# Reading a Helical Binder Against an OmpR-Family Response Regulator

The target is a DNA-binding response regulator of the OmpR family, from Sphingobacteriaceae; the sequence shown may be one domain of it.

Target: MKRILVIEDDQDIADIVEYALTEKYMVQTQTDNNLILNSIENFTPDLIMLDNQLGQKNAPEIIKQIKSVDAYKNIPFVLFSGHHDIKRIAIEIDADAYLAKPFSLVDLYSCIDLVLTDCA

Starting binder, a 70-residue minibinder: HRNYTPRQQAAIRELARVSRRFDRVIAEARRLRASPRRHSPATKRRYADLIKIAYRLWFRMGALIKIINQ

The two are predicted to dock like this:
């Protein structure tokens, strides 16, 4: 069963996304930016879902931190955001895919399945 | 675009209704998380029920936006 880490500082949104995914995947959420690397080490995710806006940090800063660790730099990630600049940001950080909030369940599952298949 | 179809127009109206309901559900969920009683079994159960409602509304909004943008 594939393991998905959801990085989202809004606990309610994190819980919604977790509820949507737990039937098909092992899921952990992380709402505290200071604990992201600990969550990756302890959970060993196959894919990271990353919100673009995480308190005082943004997605480029978080991805730079993750990719500074050789063991984690090849974990595929999906950017999700309510901001209309999401495509530009996804290109800037070389995201494997992106989802505009709010997204449909079909788009959520299709995106994750595609990224997990293509980024073996 | 002035050229929305009747189906798209209905989806726009429904999106407005669903969005207002979602906002109210999320506001209540946030109040429960801030409550001094947030760890009680009753409060945890109510919060979980609100998240299930919010889940349905969230993904309904996503589906409506797809209709509108087609």
């Amino acid at each position: 069963m594939k393991r998905i880490l959801v990085i989202e500082d809004d606990q309610d949104i994190a819980d919604i996304v977790e509820y949507a995914l737990t039937e098909k995947y092992m899921v952990q959420t992380q709402t505290d930016n200071n604990l992201i690397l600990n969550s990756i080490e302890n959970f060993t995710p196959d894919l990271i879902m990353l919100d673009n806006q995480l308190g005082q940090k943004n997605a480029p800063e978080i991805i730079k931190q993750i990719k500074s660790v050789d063991a984690y730099k090849n974990i595929p990630f999906v950017l999700f955001s309510g901001h209309h600049d999401i495509k530009r940001i996804a290109i800037e950080i070389d995201a494997d895919a992106y989802l505009a909030k709010p997204f449909s369940l079909v788009d959520l599952y299709s995106c994750i399945d595609l990224v997990l298949t293509d980024c073996a | 675009h002035r050229n929305y179809t009747p189906r798209q127009q209905a989806a726009i109206r429904e999106l407005a209704r669903v969005s207002r309901r979602f906002d109210r559900v999320i506001a209540e969920a946030r109040r429960l998380r801030a409550s001094p009683r947030r760890h009680s079994p009753a409060t945890k159960r109510r919060y979980a029920d609100l998240i299930k409602i919010a889940y349905r509304l969230w993904f309904r909004m996503g589906a409506l936006i797809k209709i509108i943008n087609q």

Every structure and every effect on binding described here is computed from models of the interface, and none is measured by experiment.

## The middle of helix 2

The first candidate puts phenylalanine in place of Tyr47, methionine in place of Ile51 and arginine in place of Lys66, all on the binder's helix 2. Together they are predicted to be highly unfavorable for binding, so the starting design remains the working design. Tyr47 had hydrogen-bonded to the target's Asp12 and Asp15; phenylalanine has no hydroxyl and keeps no lasting contact there. Ile51 had rested against Asp12, Asp15 and Ile16, which methionine only grazes. Arg66 keeps the salt bridge to Asp107. The lost polar contact at 47 is a plausible part of the cost, though the substitutions are not separated.

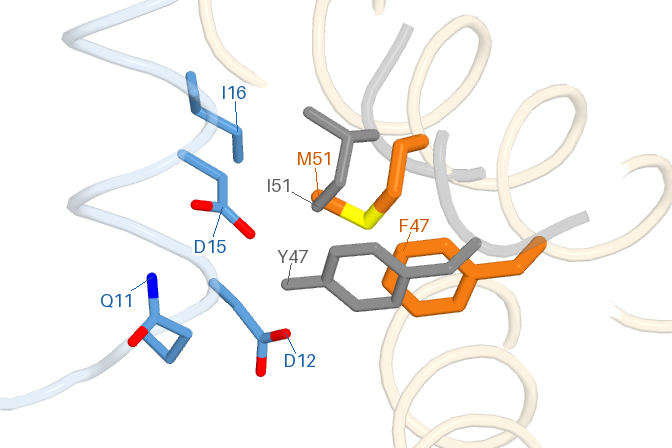
Phenylalanine in place of Tyr47 and methionine in place of Ile51, near target residues Gln11, Asp12, Asp15 and Ile16; old side chains are gray, new ones orange and the target's residues blue. Only one of the repeated predictions is pictured each time, with dashes for its possible hydrogen bonds; only those that persist from model to model count as bonds in the text.

The next candidate puts phenylalanine in place of Tyr55 and, again, arginine in place of Lys66. Owing to this pair, the modelled complex stays about as strong as before, and neither substitution is carried forward. Tyr55 lies against the target's Tyr19, Ala20 and Leu105, and phenylalanine touches the same residues. Arg66 again holds its salt bridge to Asp107. The likely reason is that each swap preserves what matters locally: an aromatic ring at 55, a positive charge at 66.

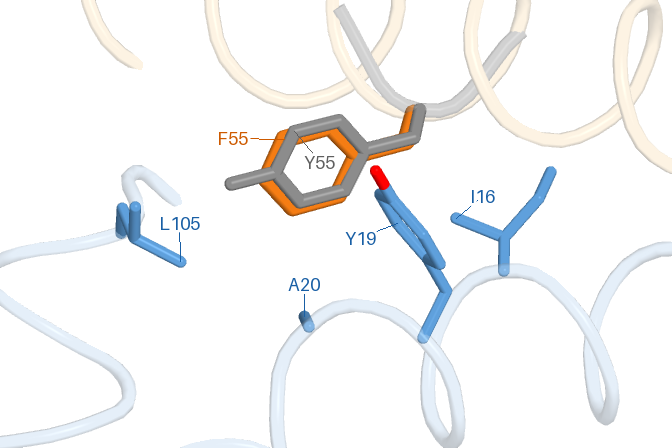
Phenylalanine in place of Tyr55, beside target residues Ile16, Tyr19, Ala20 and Leu105.

A third candidate brings methionine in place of Ile51 together with leucine in place of Phe59, both on helix 2. What the two do to predicted binding is weaken it greatly, and the working design stands. In that design Phe59 lies against the target's Ala20, Phe103, Ser104, Leu105 and Leu108. The model of this candidate is too uncertain for its new contacts to be read. Leucine lacks the aromatic ring, which may leave this broad greasy surface less well covered.

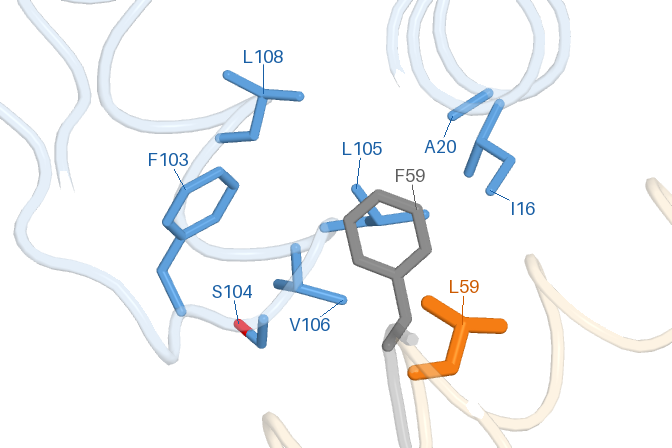
Leucine in place of Phe59, among target residues Ile16, Ala20, Phe103, Ser104, Leu105, Val106 and Leu108.

## Arg33, Phe59 and the core between the helices

Now lysine takes the place of Arg33 on helix 1, and isoleucine the place of Phe59 on helix 2. Introducing both into the binder sharply decreases its predicted affinity for the target, so neither is kept. Arg33 had made a salt bridge with the target's Asp12 and rested on Gln11; the lysine only skims Gln11. Isoleucine holds on to Ser104 and Leu105 but loses Ala20, Phe103 and Leu108. Trp58 gains a side-chain hydrogen bond to the backbone of Phe103, evidently without making up the difference. The smaller, non-aromatic side chain at 59 probably contributes to the loss.

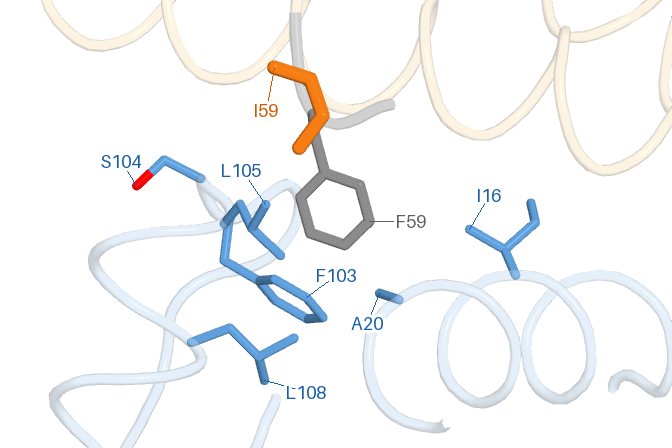
Isoleucine in place of Phe59, with target residues Ile16, Ala20, Phe103, Ser104, Leu105 and Leu108.

The following candidate has phenylalanine in place of Ile26 on helix 1, and glutamate in place of both Ile51 and Lys66 on helix 2. The set is predicted to be very unfavorable for binding, and the working design is unchanged. Ile26 makes only slight contact with the target's Asp12 and Ile16, while Ile51 and Lys66 do more, the latter through its salt bridge to Asp107. No dependable new pose emerges. Charge offers a reasonable inference: both glutamates bring negative charge toward target aspartates.

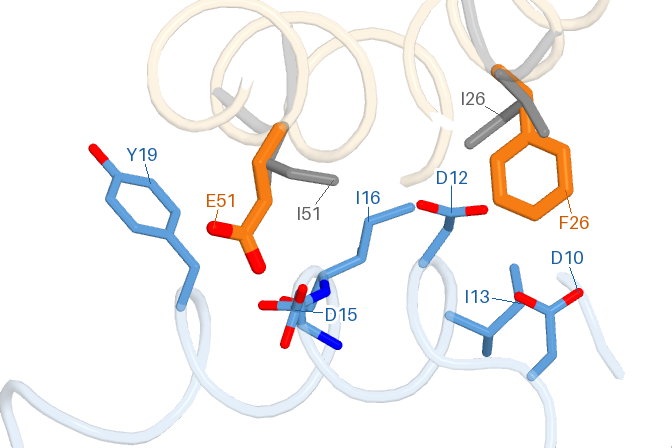
Phenylalanine in place of Ile26 and glutamate in place of Ile51, with the variant laid onto the earlier design's pose near target residues Asp10, Asp12, Ile13, Asp15, Ile16 and Tyr19.

## Helix 2 over Ile16, and its end by Asp107

Here arginine replaces Ala48 and glycine replaces Ala54, both on helix 2. Owing to these substitutions, the modelled complex strengthens clearly, and both enter the working design. Position 48 has no lasting contact with the target before or after. Ala54 had rested on the target's Ile16, which glycine only brushes, while the binder's Phe22 newly reaches Ile13. These contacts do not really explain the gain, and nothing shows which substitution supplies it.

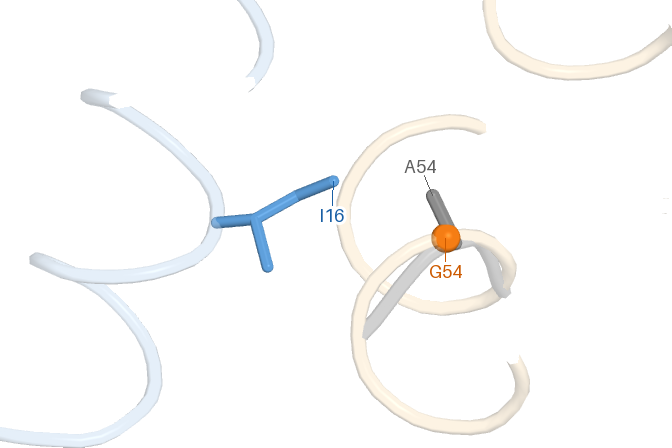
Glycine in place of Ala54, facing target residue Ile16.

The next candidate places asparagine at Ala29 on helix 1, isoleucine at the new Gly54 and threonine at Lys66. What this trio does to predicted binding is weaken it severely, so Gly54 and the rest of the working design stay. Asn29 gains a hydrogen bond to the target's Asp12, and Ile54 fills in against Ile16. Yet Phe22 loses Ile13 and Ile16, Arg30 loses its salt bridge to Asp12, and Thr66 has only faint contact with Asp107. Threonine carries no charge to pair with that aspartate, a likely share of the cost.

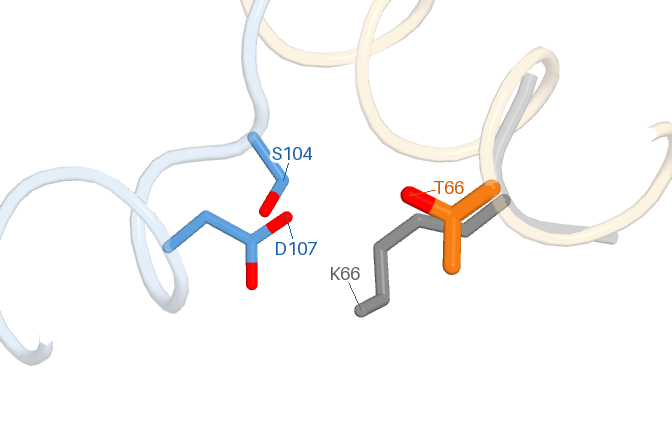
Threonine in place of Lys66, near target residues Ser104 and Asp107.

## The aspartate edge and the Pro102 surface

This candidate has lysine in place of Arg30 on helix 1, with alanine in place of Asp49 and phenylalanine in place of Trp58 on helix 2. Introducing the three into the binder plainly increases its predicted affinity for the target, and all three join the working design. Lys30 keeps the salt bridges to the target's Asp10 and Asp12. Position 49 has no lasting contact either way. Phe58 still covers Ile16, Pro102 and Phe103 but gives up Ile13 and Lys101. The contacts show what is preserved, not why the prediction improves.

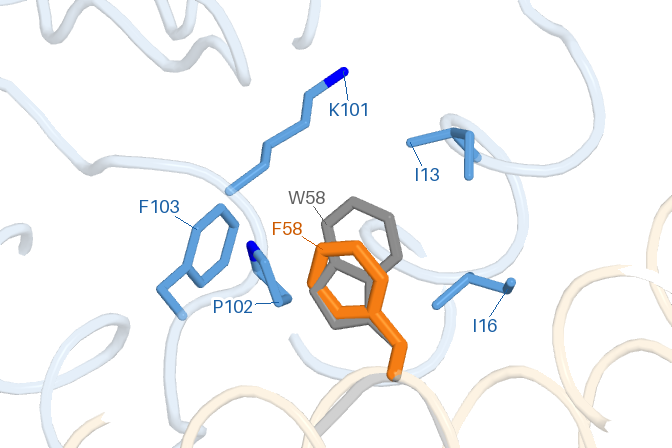
Phenylalanine in place of Trp58, beside target residues Ile13, Ile16, Lys101, Pro102 and Phe103.

Next come arginine in place of Ser19 and phenylalanine in place of Ala27, both on helix 1, and arginine in place of Lys66. The combination is predicted to be strongly unfavorable for binding and is set aside. Arg19 forms new salt bridges with the target's Asp10 and Asp12, and Phe27, like the alanine before it, has no lasting contact. Arg66, however, loses Asp107 and lightly touches Lys101 instead. That places two positive charges near each other, a possible penalty, although arginine at 66 was tolerated earlier beside a different partner.

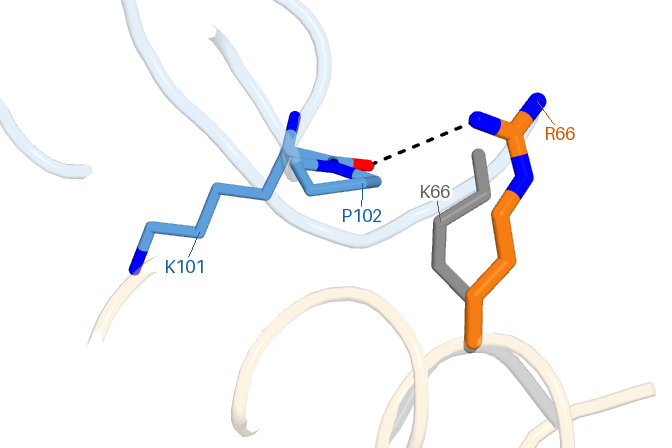
Arginine in place of Lys66, with the old binder laid onto the new pose near target residues Lys101 and Pro102.

## From the Asp12 side to the Leu105 side

Phenylalanine in place of Tyr47 returns, now with tyrosine in place of Ala63, also on helix 2. Owing to this pair, the modelled complex weakens greatly, and the working design keeps Tyr47 and Ala63. Tyr47 hydrogen-bonds to the target's Asp12 and Asp15, whereas Ala63 has slight contact with Ser104. The new pose is too uncertain to interpret. Losing the hydroxyl at 47 may again matter, but the bulkier residue at 63 could be equally to blame.

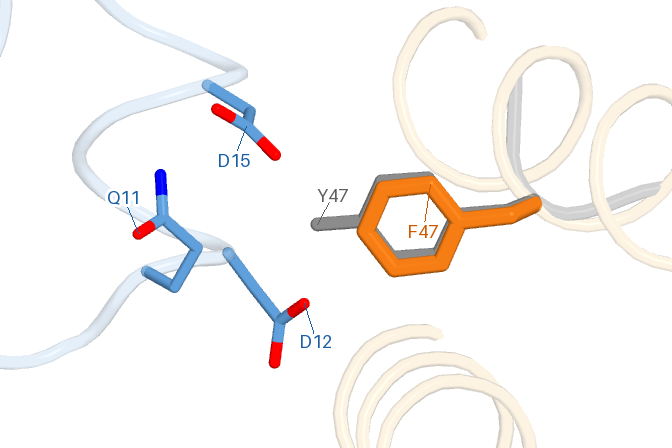
Phenylalanine in place of Tyr47, with the variant laid onto the earlier design's pose near target residues Gln11, Asp12 and Asp15.

Then methionine stands in for Phe22 on helix 1, leucine for Ile51 and methionine for Ile65 on helix 2. What these substitutions do to predicted binding is weaken it markedly, and none is retained. Met22 loses Ile13 and has only a light touch on Ile16, where Phe22 had covered both. Leu51 keeps Asp15 but not Asp12 or Ile16. Met65 still rests on Pro102. All three new side chains are hydrophobic, so shape, rather than greasiness alone, may be what counts.

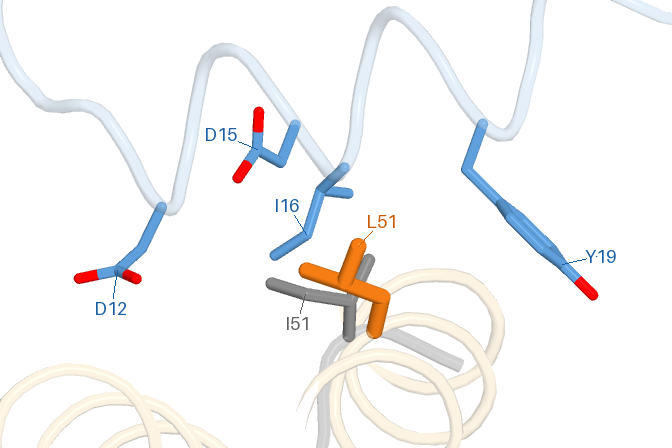
Leucine in place of Ile51, near target residues Asp12, Asp15, Ile16 and Tyr19.

Another candidate carries proline in place of Arg33 on helix 1, and tyrosine in place of Phe59 and asparagine in place of Ile65 on helix 2. Introducing them into the binder lowers its predicted affinity for the target by a wide margin, so the working design persists. Pro33 loses both Gln11 and the salt bridge to Asp12. Tyr59 retains every contact of Phe59, while Asn65 merely grazes Pro102. Proline is uncharged and generally disrupts helices, which makes it a probable contributor.

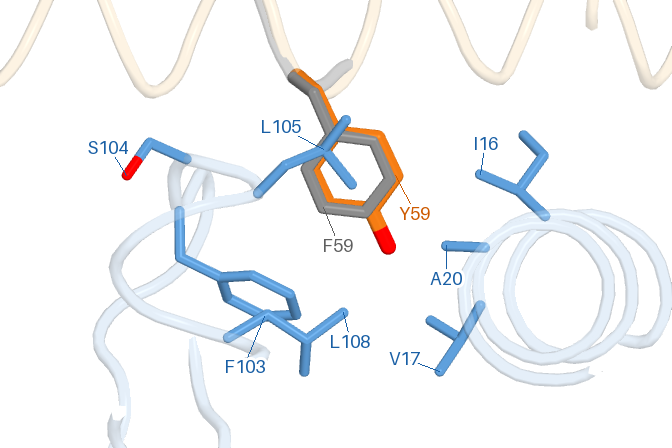
Tyrosine in place of Phe59, among target residues Ile16, Val17, Ala20, Phe103, Ser104, Leu105 and Leu108.

The candidate after it has glutamine in place of Ile51, glycine in place of Ala63 and tryptophan in place of Lys66, all on helix 2. The set is predicted to be profoundly unfavorable for binding, and nothing is carried forward. Gln51's side chain hydrogen-bonds to the backbone of the target's Asp15, but its contacts with Asp12 and Ile16 disappear. Gly63 still brushes Ser104. Trp66 has no lasting hold on the target, and being neutral it cannot replace lysine's salt bridge to Asp107, a likely part of the loss.

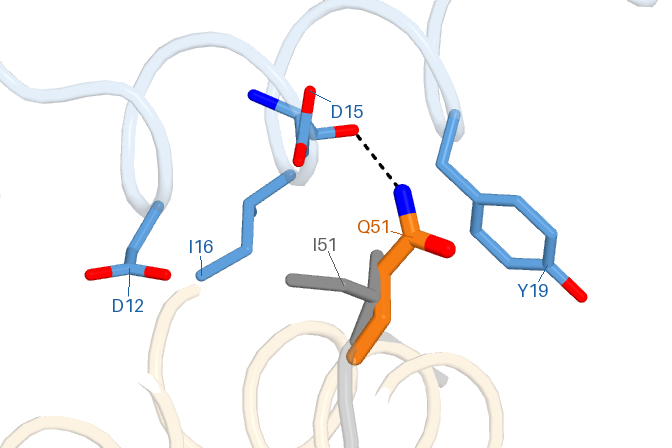
Glutamine in place of Ile51, near target residues Asp12, Asp15, Ile16 and Tyr19.

## Positions 30 and 54, and their neighbors

Arginine now replaces Lys30 on helix 1, while alanine replaces Gly54 and phenylalanine replaces Tyr55 on helix 2; the first two restore the starting residues. Owing to this set, the modelled complex weakens, plainly rather than drastically, and the working design holds. Arg30 keeps its salt bridges to the target's Asp10 and Asp12, Ala54 regains Ile16, and Phe55 retains all of Tyr55's contacts. Only Phe22's contact with Ile13 is lost. That is a thin explanation, so the cause remains open.

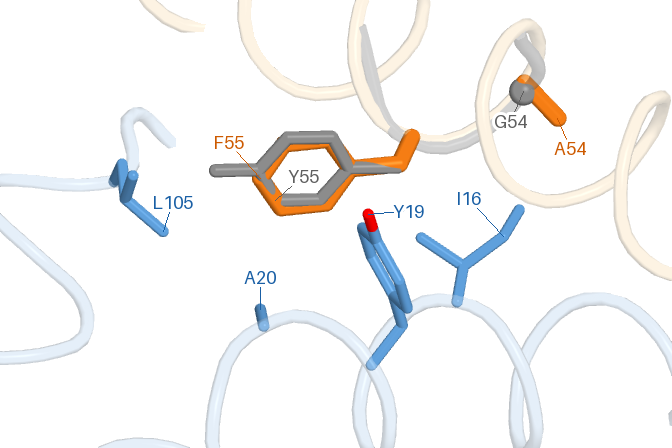
Phenylalanine in place of Tyr55 and alanine in place of Gly54, near target residues Ile16, Tyr19, Ala20 and Leu105.

Helix 2 next receives methionine in place of Phe58, tyrosine in place of Phe59 and threonine in place of Ala63. What they do to predicted binding is weaken it heavily, and the working design is untouched. Met58 loses the target's Pro102 but keeps Ile16 and Phe103. Tyr59 is left with Leu105 alone, although the same residue kept its full set of contacts in an earlier candidate. Thr63 loses its slight touch on Ser104. Replacing the aromatic ring at 58 may have disturbed this neighborhood.

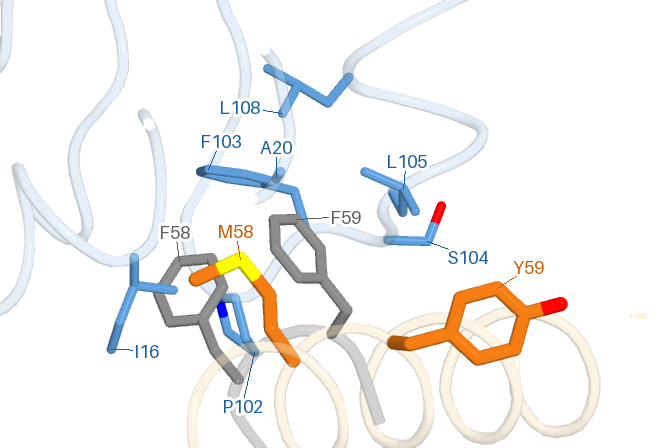
Methionine in place of Phe58 and tyrosine in place of Phe59, among target residues Ile16, Ala20, Pro102, Phe103, Ser104, Leu105 and Leu108.

This candidate joins valine in place of Ala29 and arginine in place of Lys30, on helix 1, to threonine in place of Lys52 on helix 2. Introducing them into the binder greatly reduces its predicted affinity for the target, so none is adopted. Val29 touches Asp12 as faintly as alanine did, and Arg30 keeps both salt bridges. Thr52 only grazes the target's Tyr19, against which Lys52 had rested; its shorter side chain is a likely reason. Tyr47 also loses its hydrogen bond to Asp12, and Ile51 its contact there.

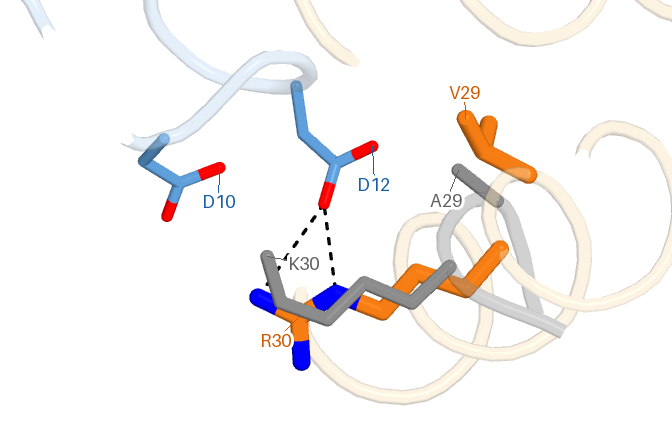
Valine in place of Ala29 and arginine in place of Lys30, near target residues Asp10 and Asp12.

The best design overall is therefore the working design that carries Lys30, Arg48, Ala49, Gly54 and Phe58. It is predicted to bind better than the starting design.

Final binder: HRNYTPRQQAAIRELARVSRRFDRVIAEAKRLRASPRRHSPATKRRYRALIKIGYRLFFRMGALIKIINQ

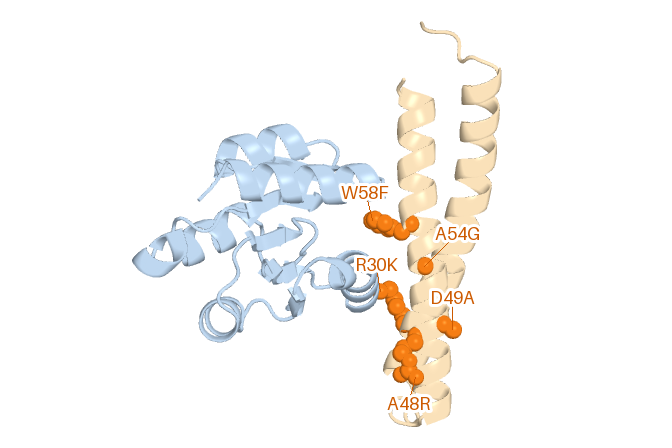
The whole final complex, with the target in pale blue, the binder in pale orange and the side chains that differ from the start as orange spheres.

## What this target wants from a binder

The predictions favor a binder that meets two kinds of surface at once. Along the target's Asp10, Asp12 and Asp15, they favor positive charge at 30 and 33 and a tyrosine at 47. Lysine at 30 arrives with an improvement, whereas at 33 arginine looks safer than lysine or proline. At the other end, a positive residue at 66 suits Asp107. Arginine can serve there in some settings, while glutamate, threonine and tryptophan appear only in losing combinations.

Between these charges, the predictions favor well-fitted hydrophobic side chains: phenylalanine at 22, isoleucine at 51, an aromatic residue at 55 and phenylalanine at 58 and 59. Every replacement tried at 51 or 59 falls in a much weaker candidate, but always with company, so the evidence is suggestive rather than decisive. Isoleucine at 65 covers Pro102, and lysine at 52 covers Tyr19. Glycine at 54 belongs to the best design for reasons the contacts leave unclear.

It seems wise to avoid negative charge facing the aspartates, and to avoid trading a well-placed side chain for one that merely shares its greasiness. New contacts are no guarantee either: added salt bridges or hydrogen bonds appear in several candidates that are predicted to bind far less well.